The antibody covered a patch made of a loop rich in aspartate and glycine, the neighboring strands, and one side of a helix. This surface belonged to a bacterial protein containing a HicB-like antitoxin domain.

Target sequence: MRDLRQYPFEIHPLSDDDGGGYLISFPDFSECISDGETVEEAIQNGQDALAETIAALESIGQPVPEPGSGGDYSGKFIQRVPKSLHARLAARAKQEGVSMNSLVISFLSESLGKRETA

Starting antibody Fv: VH: QVQLVQSGAEVKKPGASVKVSCKASGYTSSFPGMNWVRQAPRQGLEWMGMIYRFHGKTRYAQKFKDRVTMTRDTSTSTVYMELSSLRSEDTAVYYCARVTYKSPFVFIMDYWGQGTLVTVSS VL: DIVMTQTPLSLSVTPGQPASISCRSSESVLSSHGNTPLYWYLHKPGQPPQLLIYLVSNRYSGVPDRFSGSGSGTDFTLKISRVEAEDVGVYYCMQDLKSLSTFGGGTKVEIK

Folding the sequences together gives this model.
């Protein structure tokens, strides 16, 4: 029997341009995402989405990721970059008032979205 | 299974208002909002606006801003679009479309209602 | 509002041949998150529009791999590698920057 509270989640505020409120995602699943006007509401809506995602996977006979499995990906990797690129990323992150990690995620997301299918 | 069911076709006179409903069923995962899109005869798709699910704020296309009102009833999972001061050029099929997440910060319109024909004639 | 201009307005294609549809935006479609909310829809008569491509180049679930999207900045392209009879309809690009969507004018694709 699964305790849904065992699955880790991430909370991000949503800007007005993104509809406001808070986004919740469950890294153990590829497409388990919800939101709410408050953090408490986002967590509740997220738990509802999680229960439904698990039920859907079970209904089609697919394996349900275990808590902490990262959906077969940890979301963490190590990349070596030239020192000059590292400095540029650090400077840009400071200028924009965000972490270097957040900046890199933004750049990677853009590149993946722009990439043409070969 | 997500399904969006819209209210039936309407015939209206110029100057009247129409209120189209869109009820979601199987609506169990995240969705930040509902879009309304119309298509007049022999014309393209035209975005009218969006209503956000939880706080009820709206974003309207400038063309419709003074005539459109979108509301929701979260207890029945129903969204409404009301268009006032109807003219003959408002004759169109009106669609609702769910806005949902594909991944963090990535939205799609994946499920659409069947469409509601609104005919405005004298 | 961001204006989306599609070319051509219509396209008549021999079955099994490729098709290409262009979409140009009046300004860059790059969000503060670094993605590009540019989508392609197919609207067949008697059916609601259906999503084909999201974020420039990602095929929606169930969409055949003969559909591909590309582009950046203000210029975007939908390609169909081998047009089939079921591909007939009107294709629309759409942008959704800051939750203010606009559609292109549409491109009608038919089989000759």
């Amino acid at each position: 029997m699964r305790d849904l509270r065992q699955y880790p989640f991430e909370i991000h505020p949503l800007s007005d341009d993104d509809g406001g409120g808070y986004l919740i995602s469950f890294p153990d699943f590829s497409e388990c995402i919800s939101d709410g006007e408050t953090v408490e509401e986002a967590i509740q809506n997220g738990q509802d989405a999680l229960a439904e995602t698990i039920a859907a996977l079970e209904s089609i006979g697919q394996p349900v990721p275990e808590p902490g499995s990262g959906g077969d990906y940890s979301g963490k990797f190590i990349q070596r970059v030239p020192k000059s690129l590292h400095a540029r990323l650090a400077a840009r992150a400071k200028q924009e008032g965000v972490s270097m990690n957040s900046l890199v995620i933004s750049f990677l997301s853009e590149s993946l979205g722009k990439r043409e299918t070969a | 299974q997500v399904q969006l069911v819209q209210s039936g076709a309407e015939v209206k006179k110029p100057g009247a208002s129409v209120k189209v409903s869109c009820k979601a069923s199987g609506y169990t995962s995240s969705f930040p909002g509902m879009n309304w899109v119309r298509q007049a005869p022999r014309q393209g798709l035209e975005w009218m606006g969006m209503i956000y699910r939880f706080h009820g704020k709206t974003r309207y296309a400038q063309k419709f801003k003074d005539r459109v009102t979108m509301t929701r009833d979260t207890s029945t999972s129903t969204v409404y679009m009301e268009l006032s001061s109807l003219r003959s050029e408002d004759t169109a099929v009106y669609y609702c479309a769910r806005v949902t997440y594909k991944s963090p910060f990535v939205f799609i319109m994946d499920y659409w209602g069947q469409g509601t024909l609104v005919t405005v004639s004298s | 509002d961001i204006v989306m201009t599609q070319t051509p307005l219509s396209l008549s294609v021999t079955p099994g041949q490729p098709a290409s549809i262009s979409c140009r935006s009046s300004e860059s479609v790059l969000s503060s998150h670094g993605n590009t909310p540019l989508y392609w829809y197919l609207h067949k008569p008697g059916q609601p529009p259906q999503l084909l491509i999201y974020l420039v180049s990602n095929r929606y679930s169930g969409v055949p791999d003969r559909f591909s999207g590309s582009g950046s900045g203000t210029d975007f392209t939908l390609k169909i590698s081998r047009v089939e009879a079921e591909d007939v309809g009107v294709y629309y690009c759409m942008q959704d920057l800051k939750s203010l969507s606009t559609f292109g004018g549409g491109t009608k694709v038919e089989i000759k």

None of these antibodies was made or assayed, so all structures and binding effects are predictions. Numbering runs sequentially along each chain and follows no antibody scheme. Antibody residues are marked VH or VL, and unmarked residues belong to the target. Each candidate was built on the baseline, the best design up to that point, and compared with it.

## Candidate 1: VH K102->L

In CDR-H3, VH K102 lay against E31 and formed a salt bridge with it. The mutation to leucine was predicted to be deleterious and was dropped. No reliable binding geometry emerged, so the loss of the charge pair was only a plausible explanation.

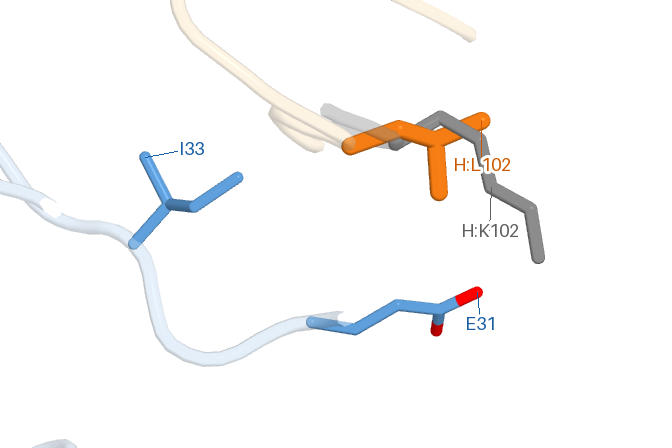
VH K102->L overlaid on the baseline pose near E31 and I33, with the old side chain gray, the new one orange and target residues blue. In every panel, a dashed line is a polar contact in that particular model; a bond that most other predictions lack is treated as absent in the text.

## Candidate 2: VL H33->Y

Tyrosine replaced a CDR-L1 histidine that touched and hydrogen-bonded to D18. Predicted affinity was essentially unchanged, and the histidine stayed. In a shifted pose, tyrosine kept both interactions and added a hydrogen bond to the S15 backbone, while VH R59 and VL S99 changed partners. Either ring seemed able to serve D18.

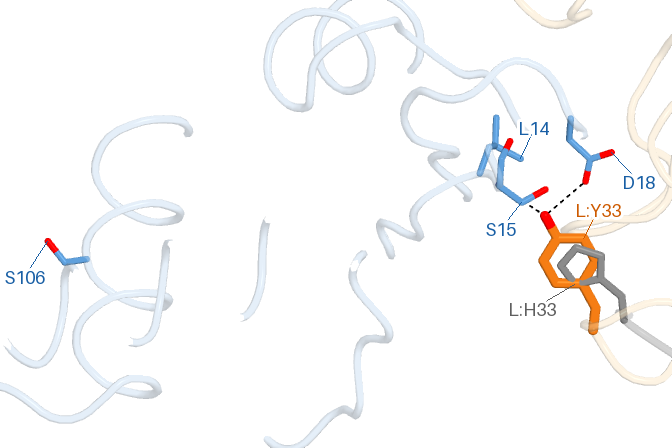
VL H33->Y beside L14, S15 and D18.

## Candidate 3: VH F54->N

VH F54, in CDR-H2, rested against D35 and N45. With asparagine there, the antibody was expected to be a stronger binder and became the baseline. The pose adjusted, and the asparagine hydrogen-bonded to the G20 backbone and lay against G36. Glycines leave their backbone accessible, which probably suited a small amide better than a nonpolar ring.

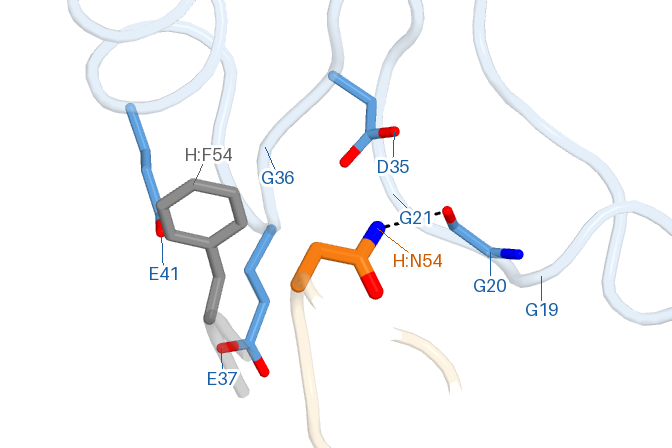
VH F54->N among G19, G20, G21, D35, G36 and E37.

## Candidate 4: VH V99->R

Arginine replaced a CDR-H3 valine that had no consistent contact with the target. Predicted affinity increased, and the mutation was kept. The arginine made no lasting contact either, although new hydrogen bonds joined VH T28 to E52 and VH N54 to the E37 backbone. The benefit may have been indirect, through loop shape or attraction to the acidic surface.

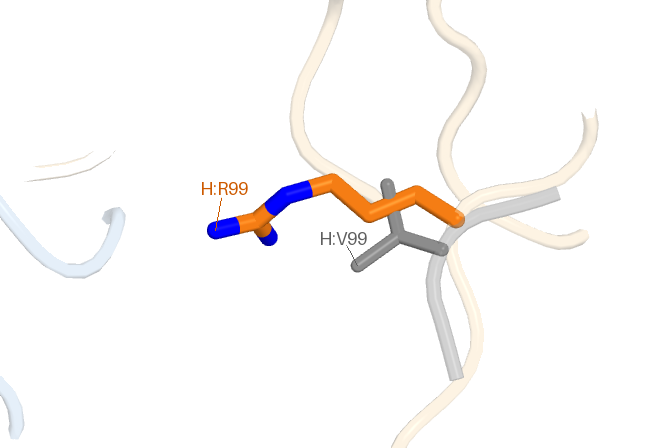
VH V99->R, with no target residue near enough to be shown.

## Candidate 5: VH Y52->N/VH Y101->R/VL S99->Q

VH Y52 in CDR-H2 touched D18 and G19, and both it and VL S99 in CDR-L3 hydrogen-bonded to the D17 backbone. VH Y101 in CDR-H3 lay across L23, I33, S34 and D35, hydrogen-bonding to the last. Together, the mutations were predicted to stabilize the complex, and all three entered the baseline.

VH R101 formed a salt bridge with D35, touched I33 and hydrogen-bonded to the D18 backbone. VH N52 sat against G19, while VL Q99 contacted D17 and bonded to the D16 backbone. Elsewhere, VH N54 gained a hydrogen bond to D35, and VH F105 and VH F107 met D18, but the bonds to E52 and the packing against E31 disappeared. Better charge pairing probably helped, though no single mutation could be credited.

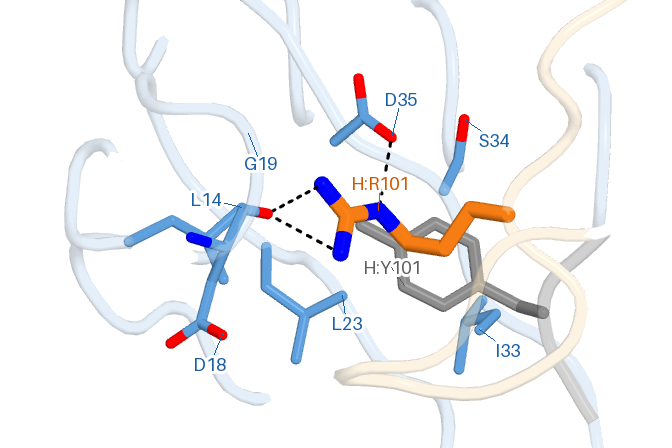
VH Y101->R with D18, L23, I33 and D35.

## Candidate 6: VH N52->F

The asparagine resting on G19 was exchanged for phenylalanine. This candidate was inferior by the score and was set aside. The ring still touched G19, but VH H55 left E37, VL K98 left D17, and VL Q99 moved its backbone bond from D16 to D17. The added bulk may have disturbed the fit around the target loop.

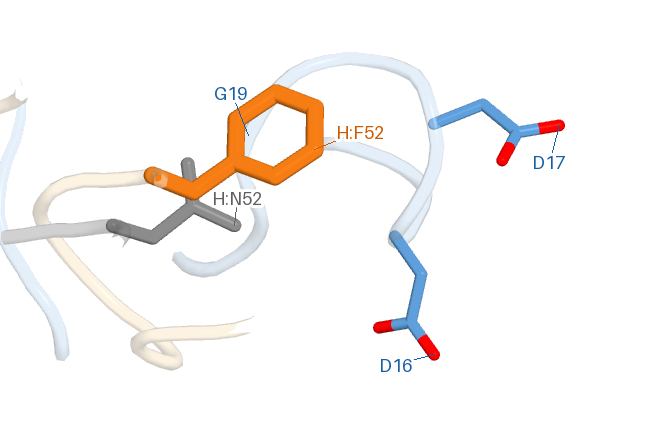
VH N52->F near D16, D17 and G19.

## Candidate 7: VH R59->H

In the baseline, VH R59 of CDR-H2 lay along D17 and formed a salt bridge with it. Histidine decreased predicted affinity, so arginine remained. The new residue had no stable target contact, and VH R53 lost its hydrogen bond to the D35 backbone. Shorter and mostly uncharged, histidine probably could not sustain the pairing with D17.

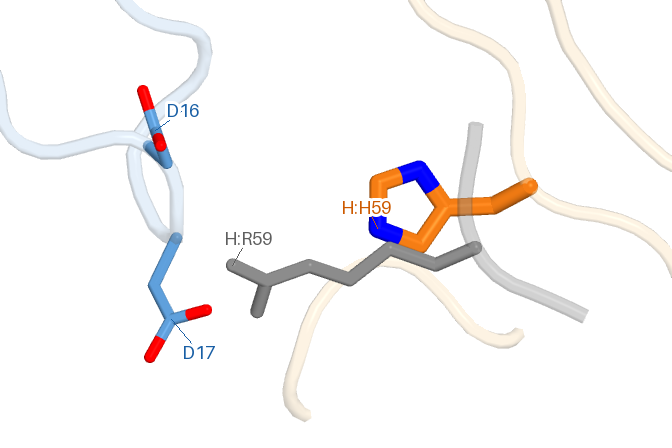
VH R59->H beside D16 and D17.

## Candidate 8: VH N54->Q

VH N54 nestled among G20, G21, G36 and E37, hydrogen-bonding to D35 and the backbones of G20 and E37. Lengthening it to glutamine was predicted to destabilize the complex severely, and the baseline stood. Only the contact with G36 survived, and VH F107 also parted from D18. One extra methylene apparently carried the amide out of register with its partners.

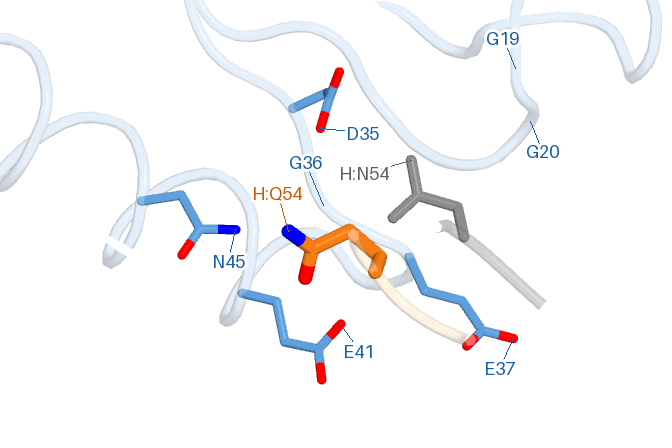
VH N54->Q among G20, D35, G36 and E37.

## Candidate 9: VL H33->K

Lysine replaced the histidine that leaned on D18 and hydrogen-bonded to it. The result was expected to be a weaker binder and was not retained. Lysine formed a salt bridge with D18 but lost the close packing, and VH F105 left L14 as other contacts formed. Since tyrosine had been tolerated, a hydrogen-bonding ring seemed more useful here than a positive charge.

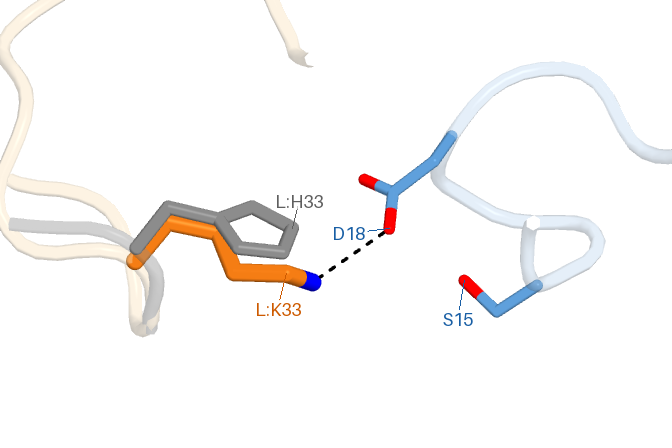
VL H33->K next to S15 and D18.

## Candidate 10: VH N52->Q/VH S103->V/VL K98->V

VH N52 touched G19, VH S103 in CDR-H3 grazed E31 and I33, and VL K98 in CDR-L3 lay against D17. Predicted affinity decreased, and none of the mutations was kept. VH Q52 held G19 and added a bond to the D16 backbone, VH V103 remained marginal, and VL V98 had no regular contact. Removing a lysine beside the acidic loop may have been costly, but its effect was not isolated.

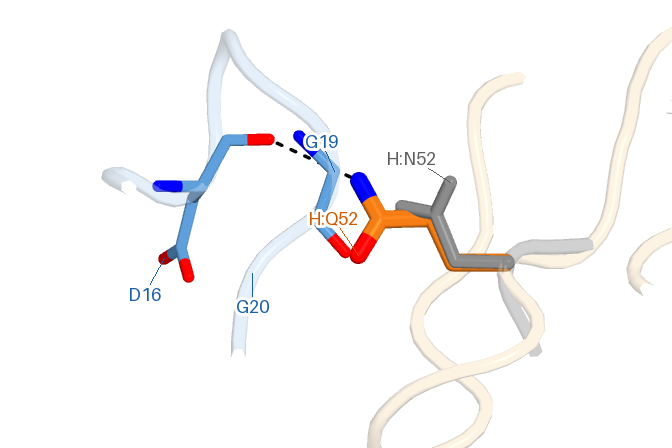
VH N52->Q near D16, G19 and G20, with the baseline overlaid on the new pose.

## Candidate 11: VH S30->A/VH R53->T/VH R59->N

VH S30 in CDR-H1 only brushed N45. In CDR-H2, VH R53 held D35 through a salt bridge and a backbone hydrogen bond, and VH R59 paired with D17. The combination was predicted to be strongly deleterious and was discarded. In the altered pose, VH A30 touched A49, but neither replacement for arginine engaged the target steadily. Despite new bonds to S34 and D35, the antibody lost the backbone bonds made by VH N54. The two missing salt bridges were a likely cause.

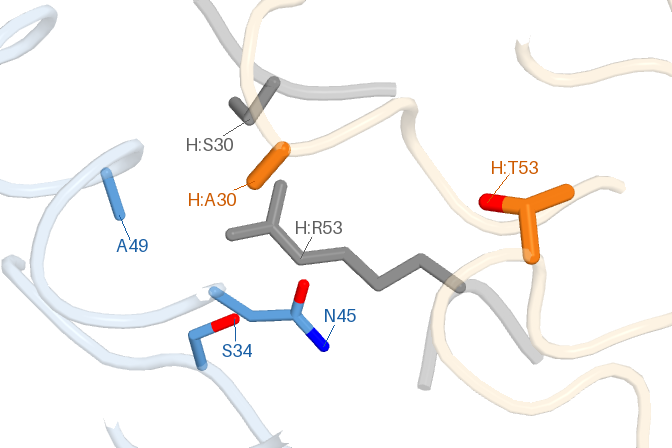
VH S30->A/VH R53->T near S34, N45 and A49, with the baseline overlaid on the new pose.

## Candidate 12: VH R53->S

Here VH R53, the partner of both the side chain and backbone of D35, was mutated alone. By the score, the candidate was far inferior, and arginine was retained. Serine scarcely reached D35, the pose moved, and VH N54 again lost its bonds to G20 and E37. This suggested that the arginine both anchored D35 and positioned its neighbor.

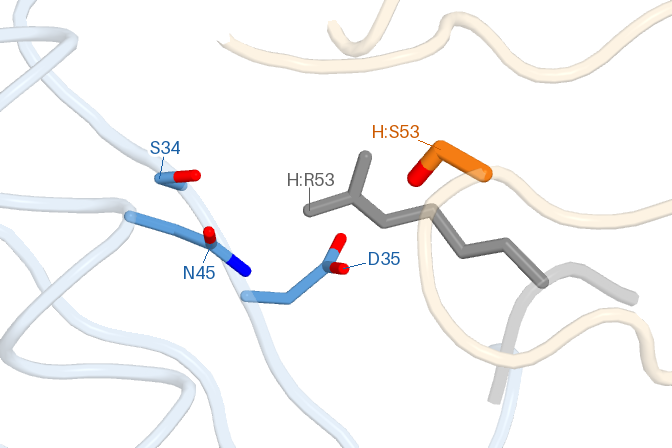
VH R53->S beside S34, D35 and N45.

## Candidate 13: VH S29->Y/VH N52->R/VH R101->N

VH S29 in CDR-H1 hydrogen-bonded to D48, VH N52 touched G19, and VH R101 engaged D18, I33 and D35. Predicted affinity decreased sharply, leaving the baseline in place. The modelled pose was too uncertain to assign contacts. Crowding near G19 and the loss of a salt bridge to D35 were both possible reasons.

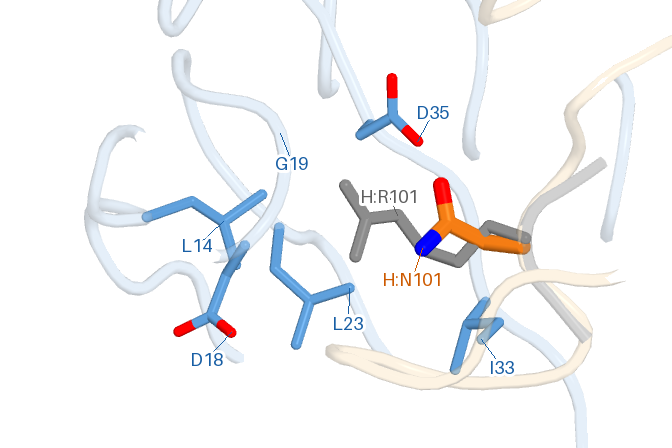
VH R101->N overlaid on the baseline pose near D18, L23, I33 and D35.

## Candidate 14: VH S30->T/VH F107->L/VL Q99->Y

VH S30 lightly touched N45, VH F107 in CDR-H3 rested on D18, and VL Q99 contacted D17 and bonded to the D16 backbone. This antibody was expected to be a much weaker binder and was not adopted. With no dependable pose, contacts could not explain the result, although two of the mutations altered partners of the acidic loop.

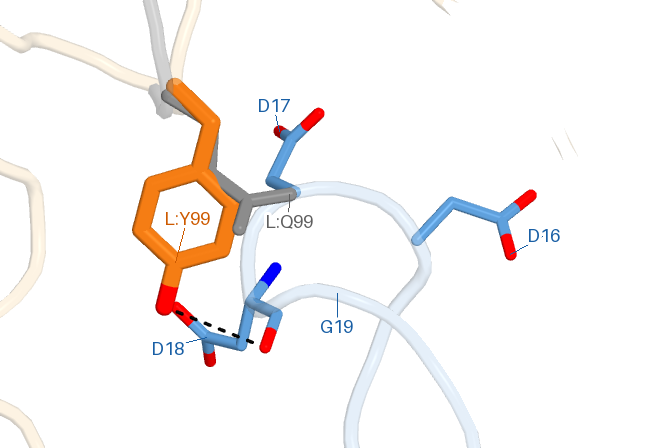
VL Q99->Y by D16, D17, D18 and G19.

## The resulting design

Candidate 5 was the best overall, carrying VH Y52->N/VH F54->N/VH V99->R/VH Y101->R/VL S99->Q. It was far superior to the starting antibody by the score, and its interface was predicted with moderate confidence.

Final sequence: VH: QVQLVQSGAEVKKPGASVKVSCKASGYTSSFPGMNWVRQAPRQGLEWMGMINRNHGKTRYAQKFKDRVTMTRDTSTSTVYMELSSLRSEDTAVYYCARRTRKSPFVFIMDYWGQGTLVTVSS VL: DIVMTQTPLSLSVTPGQPASISCRSSESVLSSHGNTPLYWYLHKPGQPPQLLIYLVSNRYSGVPDRFSGSGSGTDFTLKISRVEAEDVGVYYCMQDLKQLSTFGGGTKVEIK

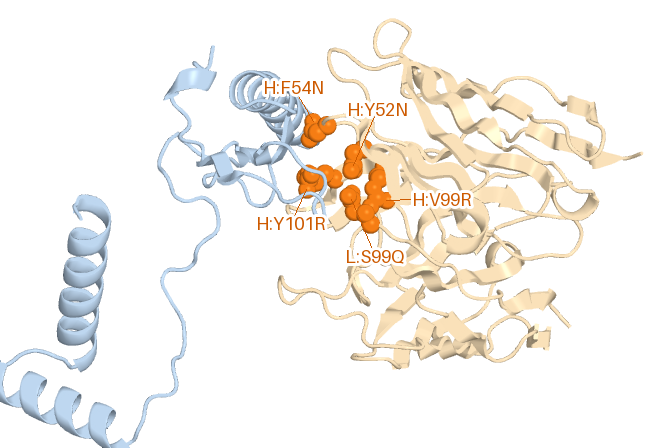
The final complex, with the target pale blue, the antibody pale orange and the side chains that differ from the start as orange spheres.

The predictions favored long, positive side chains facing the aspartates: VH R53 and VH R101 at D35, and VH R59 at D17. VH K57 paired with D16 but was never varied, while VH R99 helped without steady contact. Against the glycines, they favored short amides, especially at VH 54, where asparagine surpassed both phenylalanine and glutamine. D18 was best served by a hydrogen-bonding ring at VL 33, with VH F105 and VH F107 alongside. VL K98 and VL Q99 lined D17, and VH P104 and VH F105 covered L23 and L14, respectively.

The predictions disfavored shortening the CDR-H2 arginines, enlarging VH 52 or VH 54, replacing the VL 33 ring with lysine and, at least in the starting antibody, putting leucine at VH 102. Even on this acidic surface, a positive charge appeared to help only where the side chain also fitted.